# Antibody replacements against a nuclear transport factor 2 family protein

How can an antibody cover a surface that mixes oily side chains with polar groups and exposed backbone? Burying the former is usually favorable, while the latter need new partners when they give up water. That is the problem at this site on a nuclear transport factor 2 family protein from Pseudomonadota.

Target sequence: MSNTTTAVDLLRRSLDRFLAKDMKGWTDLCAEDIVAEFPFAPPGSPTRIEGRPALYDYLRNYPEAIDIRSLPTLRAYCTEDPNVAIAEWSASGLVVSNGNPYDMSYATFVTFRDGLIVNYREYWNPQVFLKAMGAAGF

Starting antibody Fv: VH: EVQLVQSGAEVKKPGASVKVSCKASGYLFFFAWIHWVRQAPGQGLEWIGGILYGFRTAVYRRKFQGRVTMTADTSTSTVYMELSSLRSEDTAVYYCARRQGAGRFGVWGQGTLVTVSS VL: DVQVTQSPSSLSASVGDRVTITCRSSQSIYNENLGYLFSWYLHKPGKAPQLLIYEASKRASGVPDRFSGSGSGTDFTLTISSLQPEDFATYYCMQAGSGTSTFGQGTKVEIK

In silico complex, binder last:
Amino acid sequence: MSNTTTAVDLLRRSLDRFLAKDMKGWTDLCAEDIVAEFPFAPPGSPTRIEGRPALYDYLRNYPEAIDIRSLPTLRAYCTEDPNVAIAEWSASGLVVSNGNPYDMSYATFVTFRDGLIVNYREYWNPQVFLKAMGAAGF
Amino acid sequence: EVQLVQSGAEVKKPGASVKVSCKASGYLFFFAWIHWVRQAPGQGLEWIGGILYGFRTAVYRRKFQGRVTMTADTSTSTVYMELSSLRSEDTAVYYCARRQGAGRFGVWGQGTLVTVSS
Amino acid sequence: DVQVTQSPSSLSASVGDRVTITCRSSQSIYNENLGYLFSWYLHKPGKAPQLLIYEASKRASGVPDRFSGSGSGTDFTLTISSLQPEDFATYYCMQAGSGTSTFGQGTKVEIK
């Protein structure tokens, strides 16, 4: 059956929409009951967001803060579960408010259900983020 | 469309601290910057600093480093600016403003008069 | 620190006059994607400042066509093509850059 979409295919599609700054299109890849997790988020920032509307509210203004220009690296992995994919990837761009370069590496674990993302867990370095944003002490 | 509503006027003695609140009446997204600007009587506008709302991290003008602290409470959509070791020259109207990208302050609070007198 | 010098400090004008206000920054700060992060504000006593111009030349929403901004490098100008009664106020330029912001000293526009 030549038209089967893999978890890796859906993960790559999500990254394409992220690079296109299409946050609504990105969340349209998610189930209504999506759980997104950000375990390394800085203190006071959300480490868990439940539901597609809340996730869109979190992401919709991201491009106004960070202008991502490219995704220089992407290594995607299939797992023994065809509904789970893993990616190591990076993003390069600019912080809009100050012109600082933004260069971040990510590890992302995605679980799909019925062709939609149902769980999204993303690790990124909060010190890199805070320094790029110009936070005091970085 | 977000509106910013600030706390009421304050009268303080030299050496005290003041904490001014700035509450958003609509949605304030996590990547928003809220900045603080003041105007002393007969003086121009002076930028104090800003806070990245959802990440509760701040940048302060060097002049205020060590005397100013900015904090945020995302459960109430409120940011705070606290200025310590007050002096008479800190008498001013303090404004919060949302920075809307590219170095523009398009939404402002109504201002809070802080009077420092003996 | 970027310094911003605004001139004149005050001016007297009549309704209908063309008014120009200039600002000069101590260094040119240019963002490759956003251009010059230079903005102009109108401020009346007892009211919050109002954004007029951002990115040196872009008019903010709801701002009348008589307001225009121009400039590049270190020199920037606000022009009011035909002064109206509601335009008597103090005007401030501001340069943003490297996570900080610097206001000019202000220009008070008064009725002649």
């Amino acid at each position: 059956m030549s038209n089967t979409t893999t978890a890796v295919d859906l993960l790559r599609r999500s990254l394409d929409r992220f690079l296109a700054k299409d946050m609504k299109g990105w969340t349209d890849l998610c189930a209504e009951d999506i759980v997104a997790e950000f375990p390394f988020a800085p203190p006071g920032s959300p480490t868990r967001i439940e539901g597609r509307p809340a996730l869109y509210d979190y992401l919709r203004n991201y491009p106004e803060a960070i202008d991502i220009r490219s995704l220089p690296t992407l290594r995607a992995y299939c797992t023994e579960d065809p509904n789970v994919a893993i990616a190591e990837w990076s993003a390069s761009g600019l912080v809009v408010s100050n012109g600082n370069p933004y260069d971040m590496s990510y590890a992302t674990f995605v679980t799909f259900r019925d062709g939609l993302i149902v769980n999204y867990r993303e690790y990124w370095n909060p010190q890199v983020f805070l320094k790029a944003m110009g936070a005091a002490g970085f | 469309e977000v509106q910013l509503v600030q706390s009421g006027a304050e009268v303080k003695k030299p050496g005290a601290s003041v904490k001014v609140s700035c509450k958003a009446s609509g949605y304030l997204f996590f990547f928003a910057w809220i900045h603080w600007v003041r105007q002393a009587p007969g003086q121009g506008l002076e930028w104090i600093g800003g806070i990245l709302y959802g990440f509760r991290t701040a940048v302060y003008r060097r002049k205020f480093q060590g005397r100013v602290t900015m904090t945020a409470d995302t459960s109430t959509s409120t940011v705070y600016m606290e200025l310590s070791s007050l002096r008479s020259e800190d008498t001013a109207v303090y404004y919060c403003a949302r920075r809307q990208g590219a170095g523009r302050f398009g939404v402002w609070g109504q201002g809070t008069l802080v009077t420092v007198s003996s | 620190d970027v310094q911003v010098t605004q001139s004149p400090s005050s001016l007297s004008a009549s309704v209908g006059d063309r008014v120009t206000i200039t600002c000069r920054s101590s260094q040119s700060i240019y963002n490759e994607n956003l251009g010059y992060l230079f903005s102009w504000y109108l401020h009346k006593p007892g009211k919050a400042p109002q954004l007029l111009i951002y990115e040196a030349s872009k008019r903010a929403s709801g701002v009348p066509d008589r307001f225009s901004g121009s400039g590049s490098g270190t020199d920037f100008t606000l022009t009011i093509s035909s002064l109206q009664p509601e335009d008597f106020a103090t005007y401030y330029c501001m340069q943003a850059g490297s996570g900080t912001s610097t206001f000019g000293q202000g220009t008070k526009v008064e009725i002649k």

All structures and binding effects here come from computation, not measurement. Antibody residues are marked heavy or light, and numbering is sequential along each chain. Each mutant is compared with the baseline, the best design so far.

## Light p.Gly99Ser

What's the likely effect of light p.Gly99Ser?

Result: Likely a large gain in binding. In CDR-L3, glycine has no steady target contact, whereas serine rests against target Gly134 and hydrogen-bonds to its backbone, plausibly anchoring the loop. Among other shifts, heavy Trp33 gains a hydrogen bond to the target Met133 backbone, and heavy Arg98 a salt bridge with target Glu64. This mutant becomes the baseline.

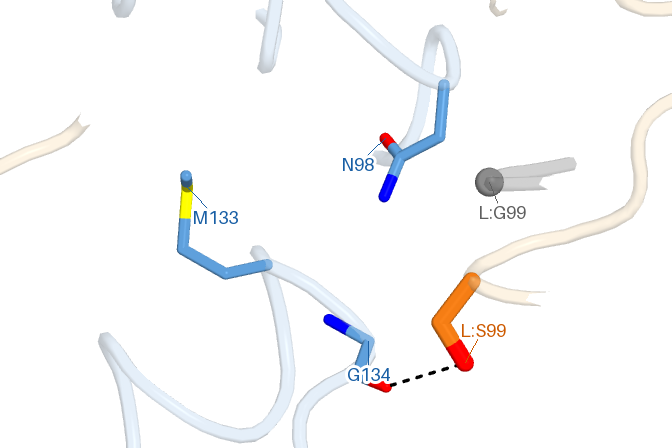
Light p.Gly99Ser, with the old residue gray, the new one orange, and target Asn98, Met133 and Gly134 blue. Only one of the repeated predictions is pictured each time, with dashes for its possible hydrogen bonds; only those that persist from model to model count as bonds in the text.

## Heavy p.Phe29Ser and p.Gly101Arg

After heavy p.Phe29Ser and p.Gly101Arg, does the antibody bind more or less avidly?

Result: More avidly, the prediction suggests. In CDR-H1, serine keeps contact with target Asn61 but gives up Tyr62 and Ala65. In CDR-H3, arginine lies against target Ser97, which glycine only grazes, and neighboring heavy Ala102 moves its backbone hydrogen bond from target Val96 to Ser97. The heavy Arg98 salt bridge disappears. Neither replacement can be credited alone, and both are carried forward.

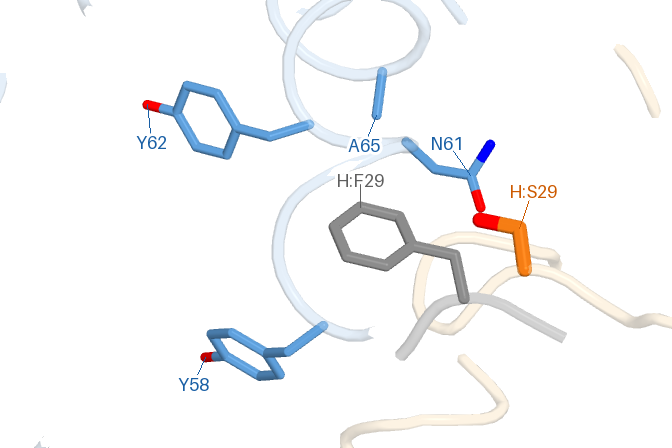
Heavy p.Phe29Ser beside target Tyr58, Asn61, Tyr62 and Ala65.

## Heavy p.Phe31Pro

Would the heavy p.Phe31Pro mutant bind better or worse than the baseline?

Result: Far worse, as modelled. This CDR-H1 phenylalanine reaches target Asn61, Tyr62, Ala65, Phe129 and Met133, while proline retains only Ala65. Removing the aromatic ring probably leaves a largely hydrophobic patch unfilled, and proline may also constrain the loop. Phenylalanine stays.

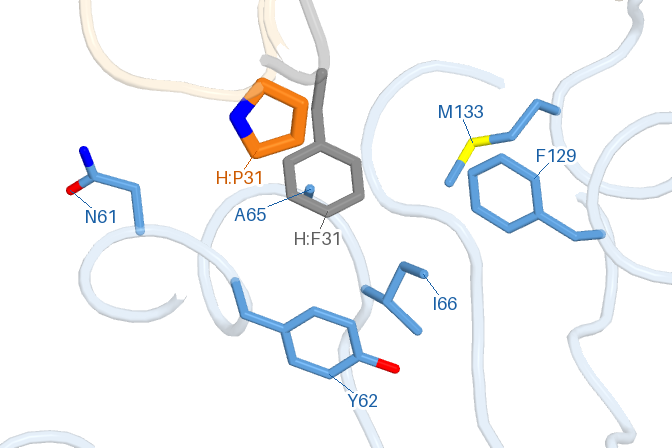
Heavy p.Phe31Pro among target Tyr62, Ala65, Phe129 and Met133.

## Heavy p.Gly54Ser

For binding, is heavy p.Gly54Ser an improvement or a regression?

Result: A predicted regression. In CDR-H2, glycine skims target Ser45 and Pro46. With serine, a backbone hydrogen bond to target Ser45 appears, but heavy Phe30 loses contact with target Pro46. The contacts give no clear cause, though the loop may need glycine's small size or flexibility. The baseline stands.

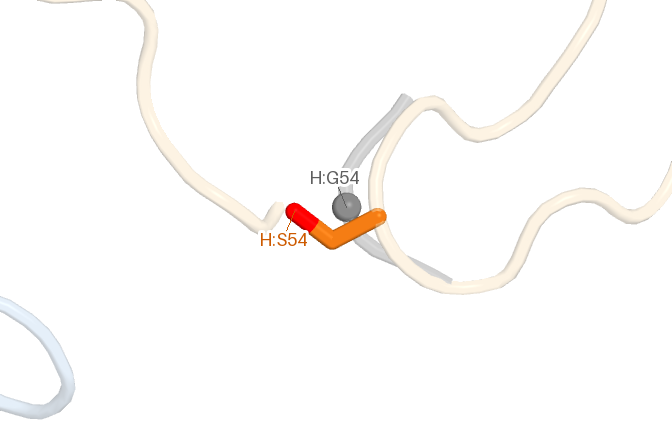
Heavy p.Gly54Ser, with no target residue near enough to draw.

## Heavy p.Phe30Tyr

What is heavy p.Phe30Tyr likely to do?

Result: A gain in binding is expected. Either CDR-H1 ring sits against target Pro46 and Tyr58, so the contacts do not explain the difference. The added hydroxyl might suit a partly water-exposed position. Tyrosine joins the baseline.

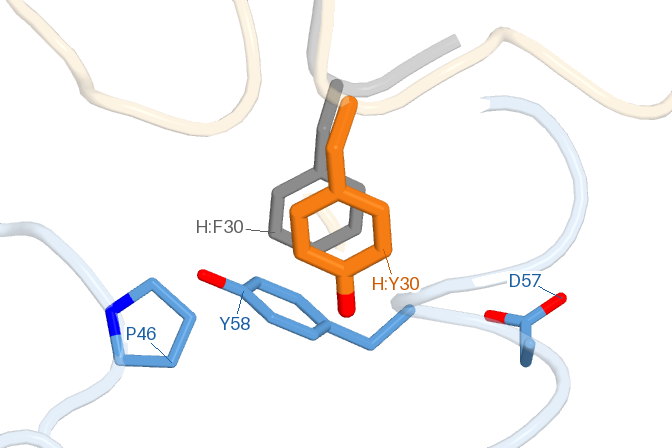
Heavy p.Phe30Tyr near target Pro46, Asp57 and Tyr58.

## Heavy p.Arg101Val

With heavy p.Arg101Val, is the target bound more or less avidly?

Result: Apparently neither; computed binding looks unchanged. Arginine touches target Ser97, and valine instead meets Val96. Light Leu34 also reaches that target valine, and light Asn33 gains a hydrogen bond to target Arg69. The two arrangements seem to balance, and arginine is kept.

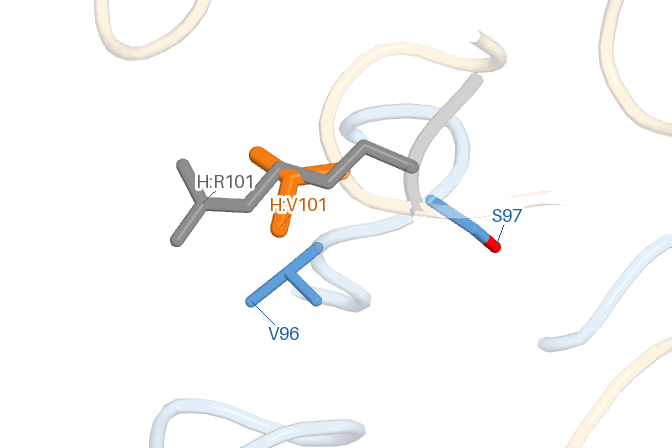
Heavy p.Arg101Val by target Val96 and Ser97, with the old antibody overlaid on the new pose.

## Heavy p.Trp33Phe

Would the heavy p.Trp33Phe mutant bind the target better or worse than the baseline?

Result: Worse, by prediction. Both CDR-H1 rings cover target Gly134 and Ala135, but phenylalanine lacks the ring NH that bonds to the target Met133 backbone. Light Ser99 also loses its hydrogen bond to target Gly134. Aromatic packing alone seems insufficient here, so tryptophan remains.

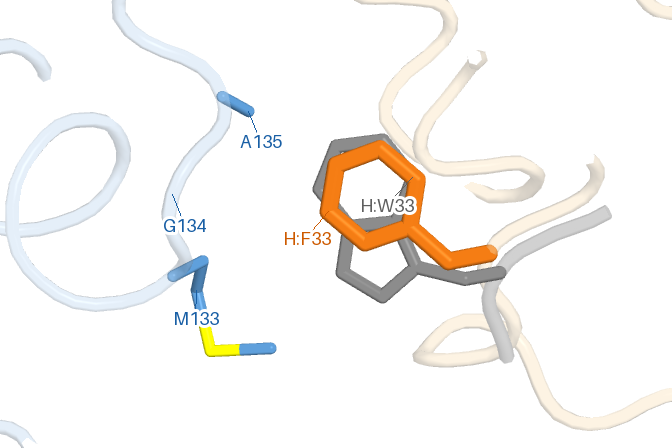
Heavy p.Trp33Phe alongside target Met133, Gly134 and Ala135.

## Heavy p.Tyr27Glu and p.Gly54Asp

Is heavy p.Tyr27Glu with p.Gly54Asp an improvement or a regression?

Result: A large regression in modelled binding. The CDR-H1 tyrosine lies along target Asp57, Arg60 and Asn61, hydrogen-bonding to Asn61 and the Asp57 backbone. Glutamate merely brushes target Arg60, despite their opposite charges. Aspartate, like the glycine it replaces, hardly meets the target, and heavy Ser29, Tyr30 and Leu52 all lose packing. Either replacement could be responsible, and neither is kept.

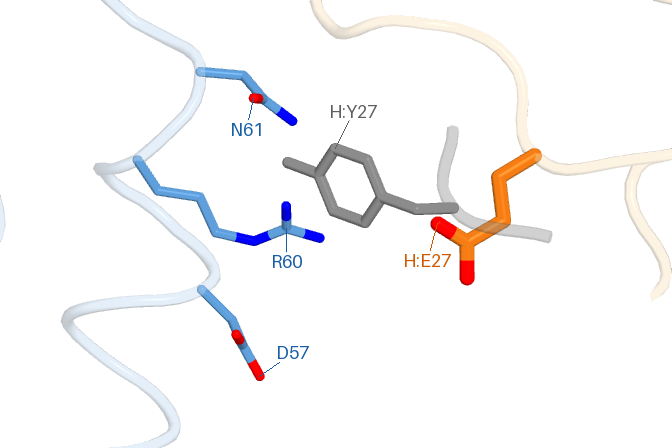
Heavy p.Tyr27Glu with target Asp57, Arg60 and Asn61.

## Heavy p.Phe55Glu and light p.Thr100Tyr

What's the likely effect of heavy p.Phe55Glu plus light p.Thr100Tyr?

Result: Likely a large loss in binding. In CDR-H2, glutamate still touches target Phe129 and hydrogen-bonds to Ser45, but trades Tyr58 for Pro42. A charge may be costly among these rings. In CDR-L3, tyrosine loses threonine's contact with target Phe138 and finds no stable substitute. The effects cannot be separated, and both replacements are dropped.

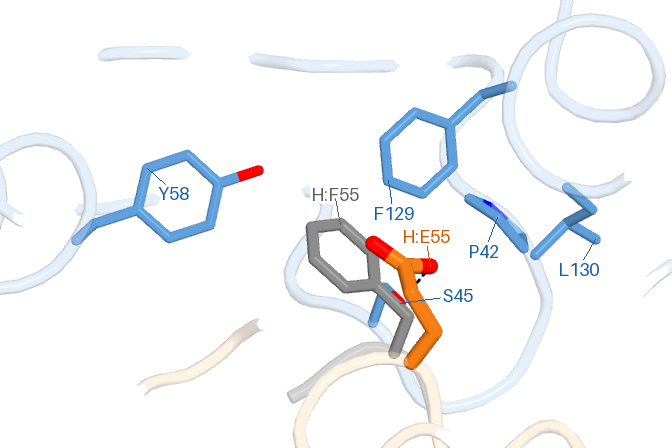
Heavy p.Phe55Glu amid target Pro42, Ser45, Tyr58 and Phe129.

## Light p.Asn31Tyr

After light p.Asn31Tyr, does the antibody bind more or less avidly?

Result: Neither, according to the prediction. In CDR-L1, tyrosine keeps asparagine's contact with target Gly99 but forfeits its hydrogen bond to the target Asn98 backbone. New contacts, from light Asn33 to target Arg69 and light Leu34 to target Val96, may compensate. Asparagine stays.

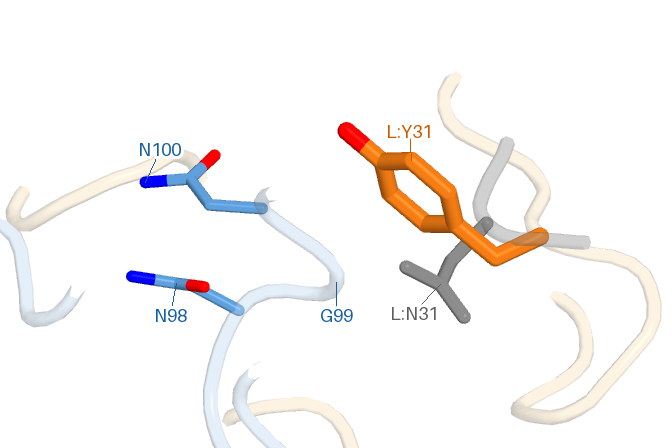
Light p.Asn31Tyr near target Asn98, Gly99 and Asn100, with the old antibody superimposed on the new pose.

## Heavy p.Arg56Asn

Would the heavy p.Arg56Asn mutant bind better or worse than the baseline?

Result: About the same, as computed. Both CDR-H2 residues touch target Gly44, but only arginine hydrogen-bonds to its backbone. That bond appears to add little, perhaps because water can replace it. The baseline is unchanged.

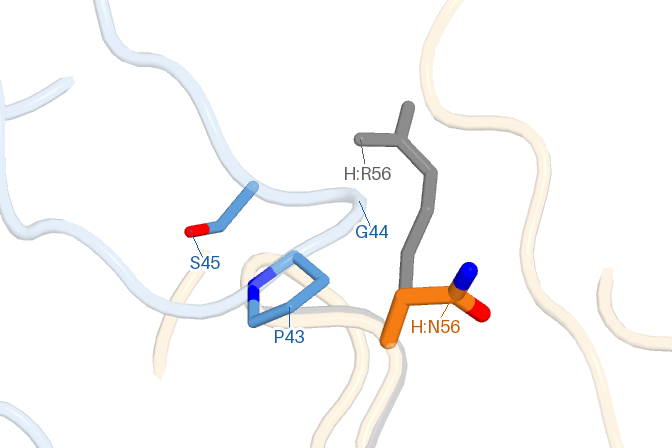
Heavy p.Arg56Asn next to target Pro43, Gly44 and Ser45.

## Light p.Leu34Ala

Does light p.Leu34Ala improve binding or set it back?

Result: Neither; it is predicted to perform on par. This CDR-L1 leucine leans on target Asn98 and Gly99, while alanine scarcely reaches Gly99. A polar loop probably offers leucine little hydrophobic surface to bury. The replacement is not adopted.

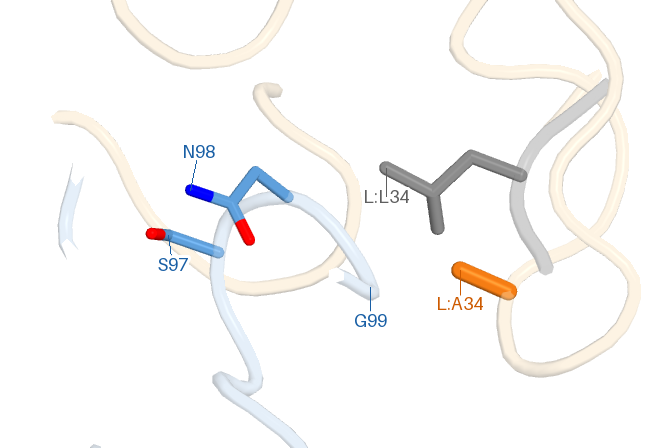
Light p.Leu34Ala beside target Ser97, Asn98 and Gly99.

## Heavy p.Phe31Glu

What effect is expected from heavy p.Phe31Glu?

Result: Likely a loss in binding. Glutamate holds on to target Ala65 but loses the ring's contacts with Tyr62 and Phe129. Proline loses these too, which suggests that aromatic packing is what matters here. Phenylalanine is retained.

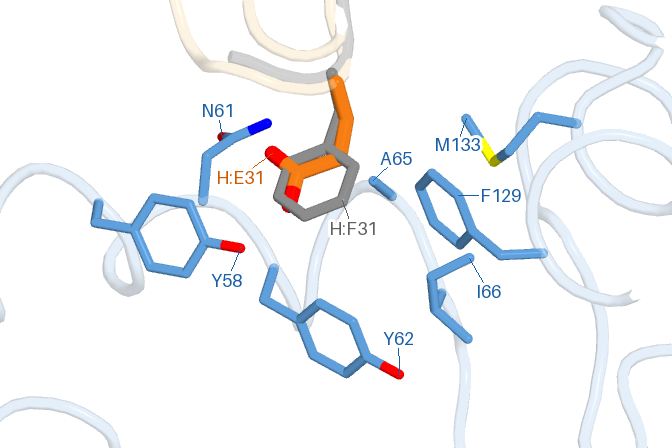
Heavy p.Phe31Glu with target Tyr58, Tyr62, Ala65 and Phe129.

## Light p.Ser99Lys

Following light p.Ser99Lys, is the target held more or less avidly?

Result: Less avidly, in the model. Lysine still touches target Gly134 but lacks serine's hydrogen bond to its backbone. Glycine lacks it too, so a short hydroxyl-bearing side chain probably has the reach this spot needs. Serine stays.

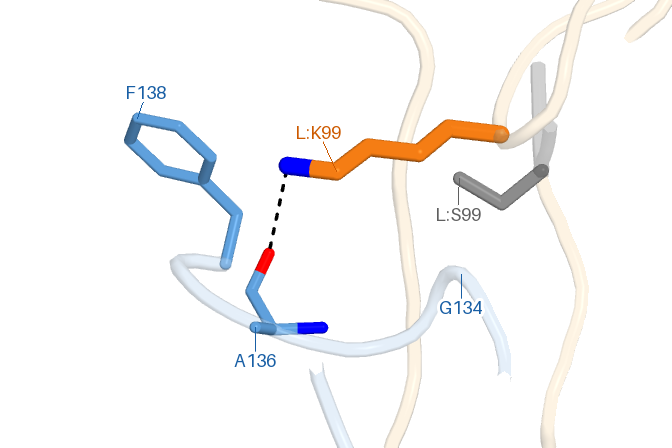
Light p.Ser99Lys near target Gly134, Ala136 and Phe138.

## Heavy p.Leu52Phe

Compared with the baseline, would the heavy p.Leu52Phe mutant bind the target better or worse?

Result: Predicted binding is about the same. In CDR-H2, leucine meets target Phe129 and Met133, and phenylalanine adds Leu130 and Ala135. However, heavy Thr57 loses target Leu130, so the ring may mostly redistribute packing. Leucine is kept.

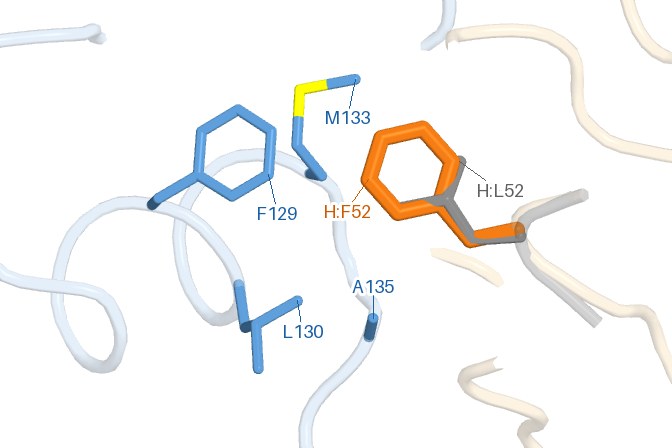
Heavy p.Leu52Phe among target Phe129, Leu130, Met133 and Ala135.

## Which design ranks highest?

The best design carries light p.Gly99Ser with heavy p.Phe29Ser, p.Phe30Tyr and p.Gly101Arg. It is predicted to bind far better than the start, with a confidently modelled interface.

Final sequence: VH: EVQLVQSGAEVKKPGASVKVSCKASGYLSYFAWIHWVRQAPGQGLEWIGGILYGFRTAVYRRKFQGRVTMTADTSTSTVYMELSSLRSEDTAVYYCARRQRAGRFGVWGQGTLVTVSS VL: DVQVTQSPSSLSASVGDRVTITCRSSQSIYNENLGYLFSWYLHKPGKAPQLLIYEASKRASGVPDRFSGSGSGTDFTLTISSLQPEDFATYYCMQAGSSTSTFGQGTKVEIK

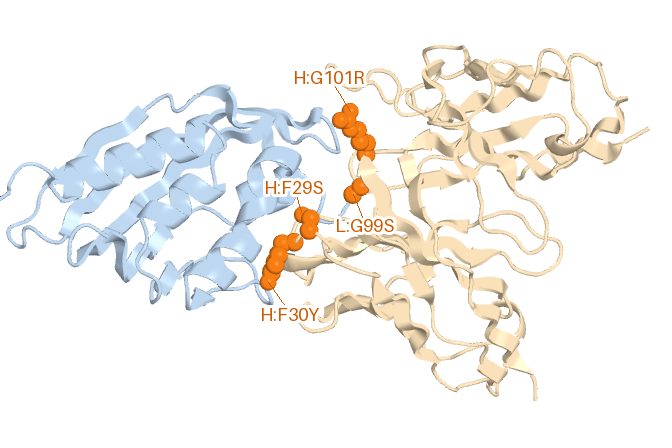
The final complex, with the target pale blue, the antibody pale orange, and side chains that differ from the start as orange spheres.

## What does this target want from a binder?

The predictions favor an aromatic ring at heavy 31, against target Tyr62 and Phe129, and hydrogen bonds from heavy Trp33 and light Ser99 to the target backbone at Met133 and Gly134. They prefer tyrosine to phenylalanine at heavy 30, and glycine to serine at heavy 54. Heavy Tyr27, Ser29 and Phe55 and light Thr100 are supported only by paired replacements. Heavy 52, 56 and 101 and light 31 and 34 tolerate the single replacements tried.

The predictions argue against proline or glutamate at heavy 31, against losing the hydrogen bonds of heavy Trp33 and light Ser99, and, less certainly, against acidic side chains at heavy 27, 54 and 55.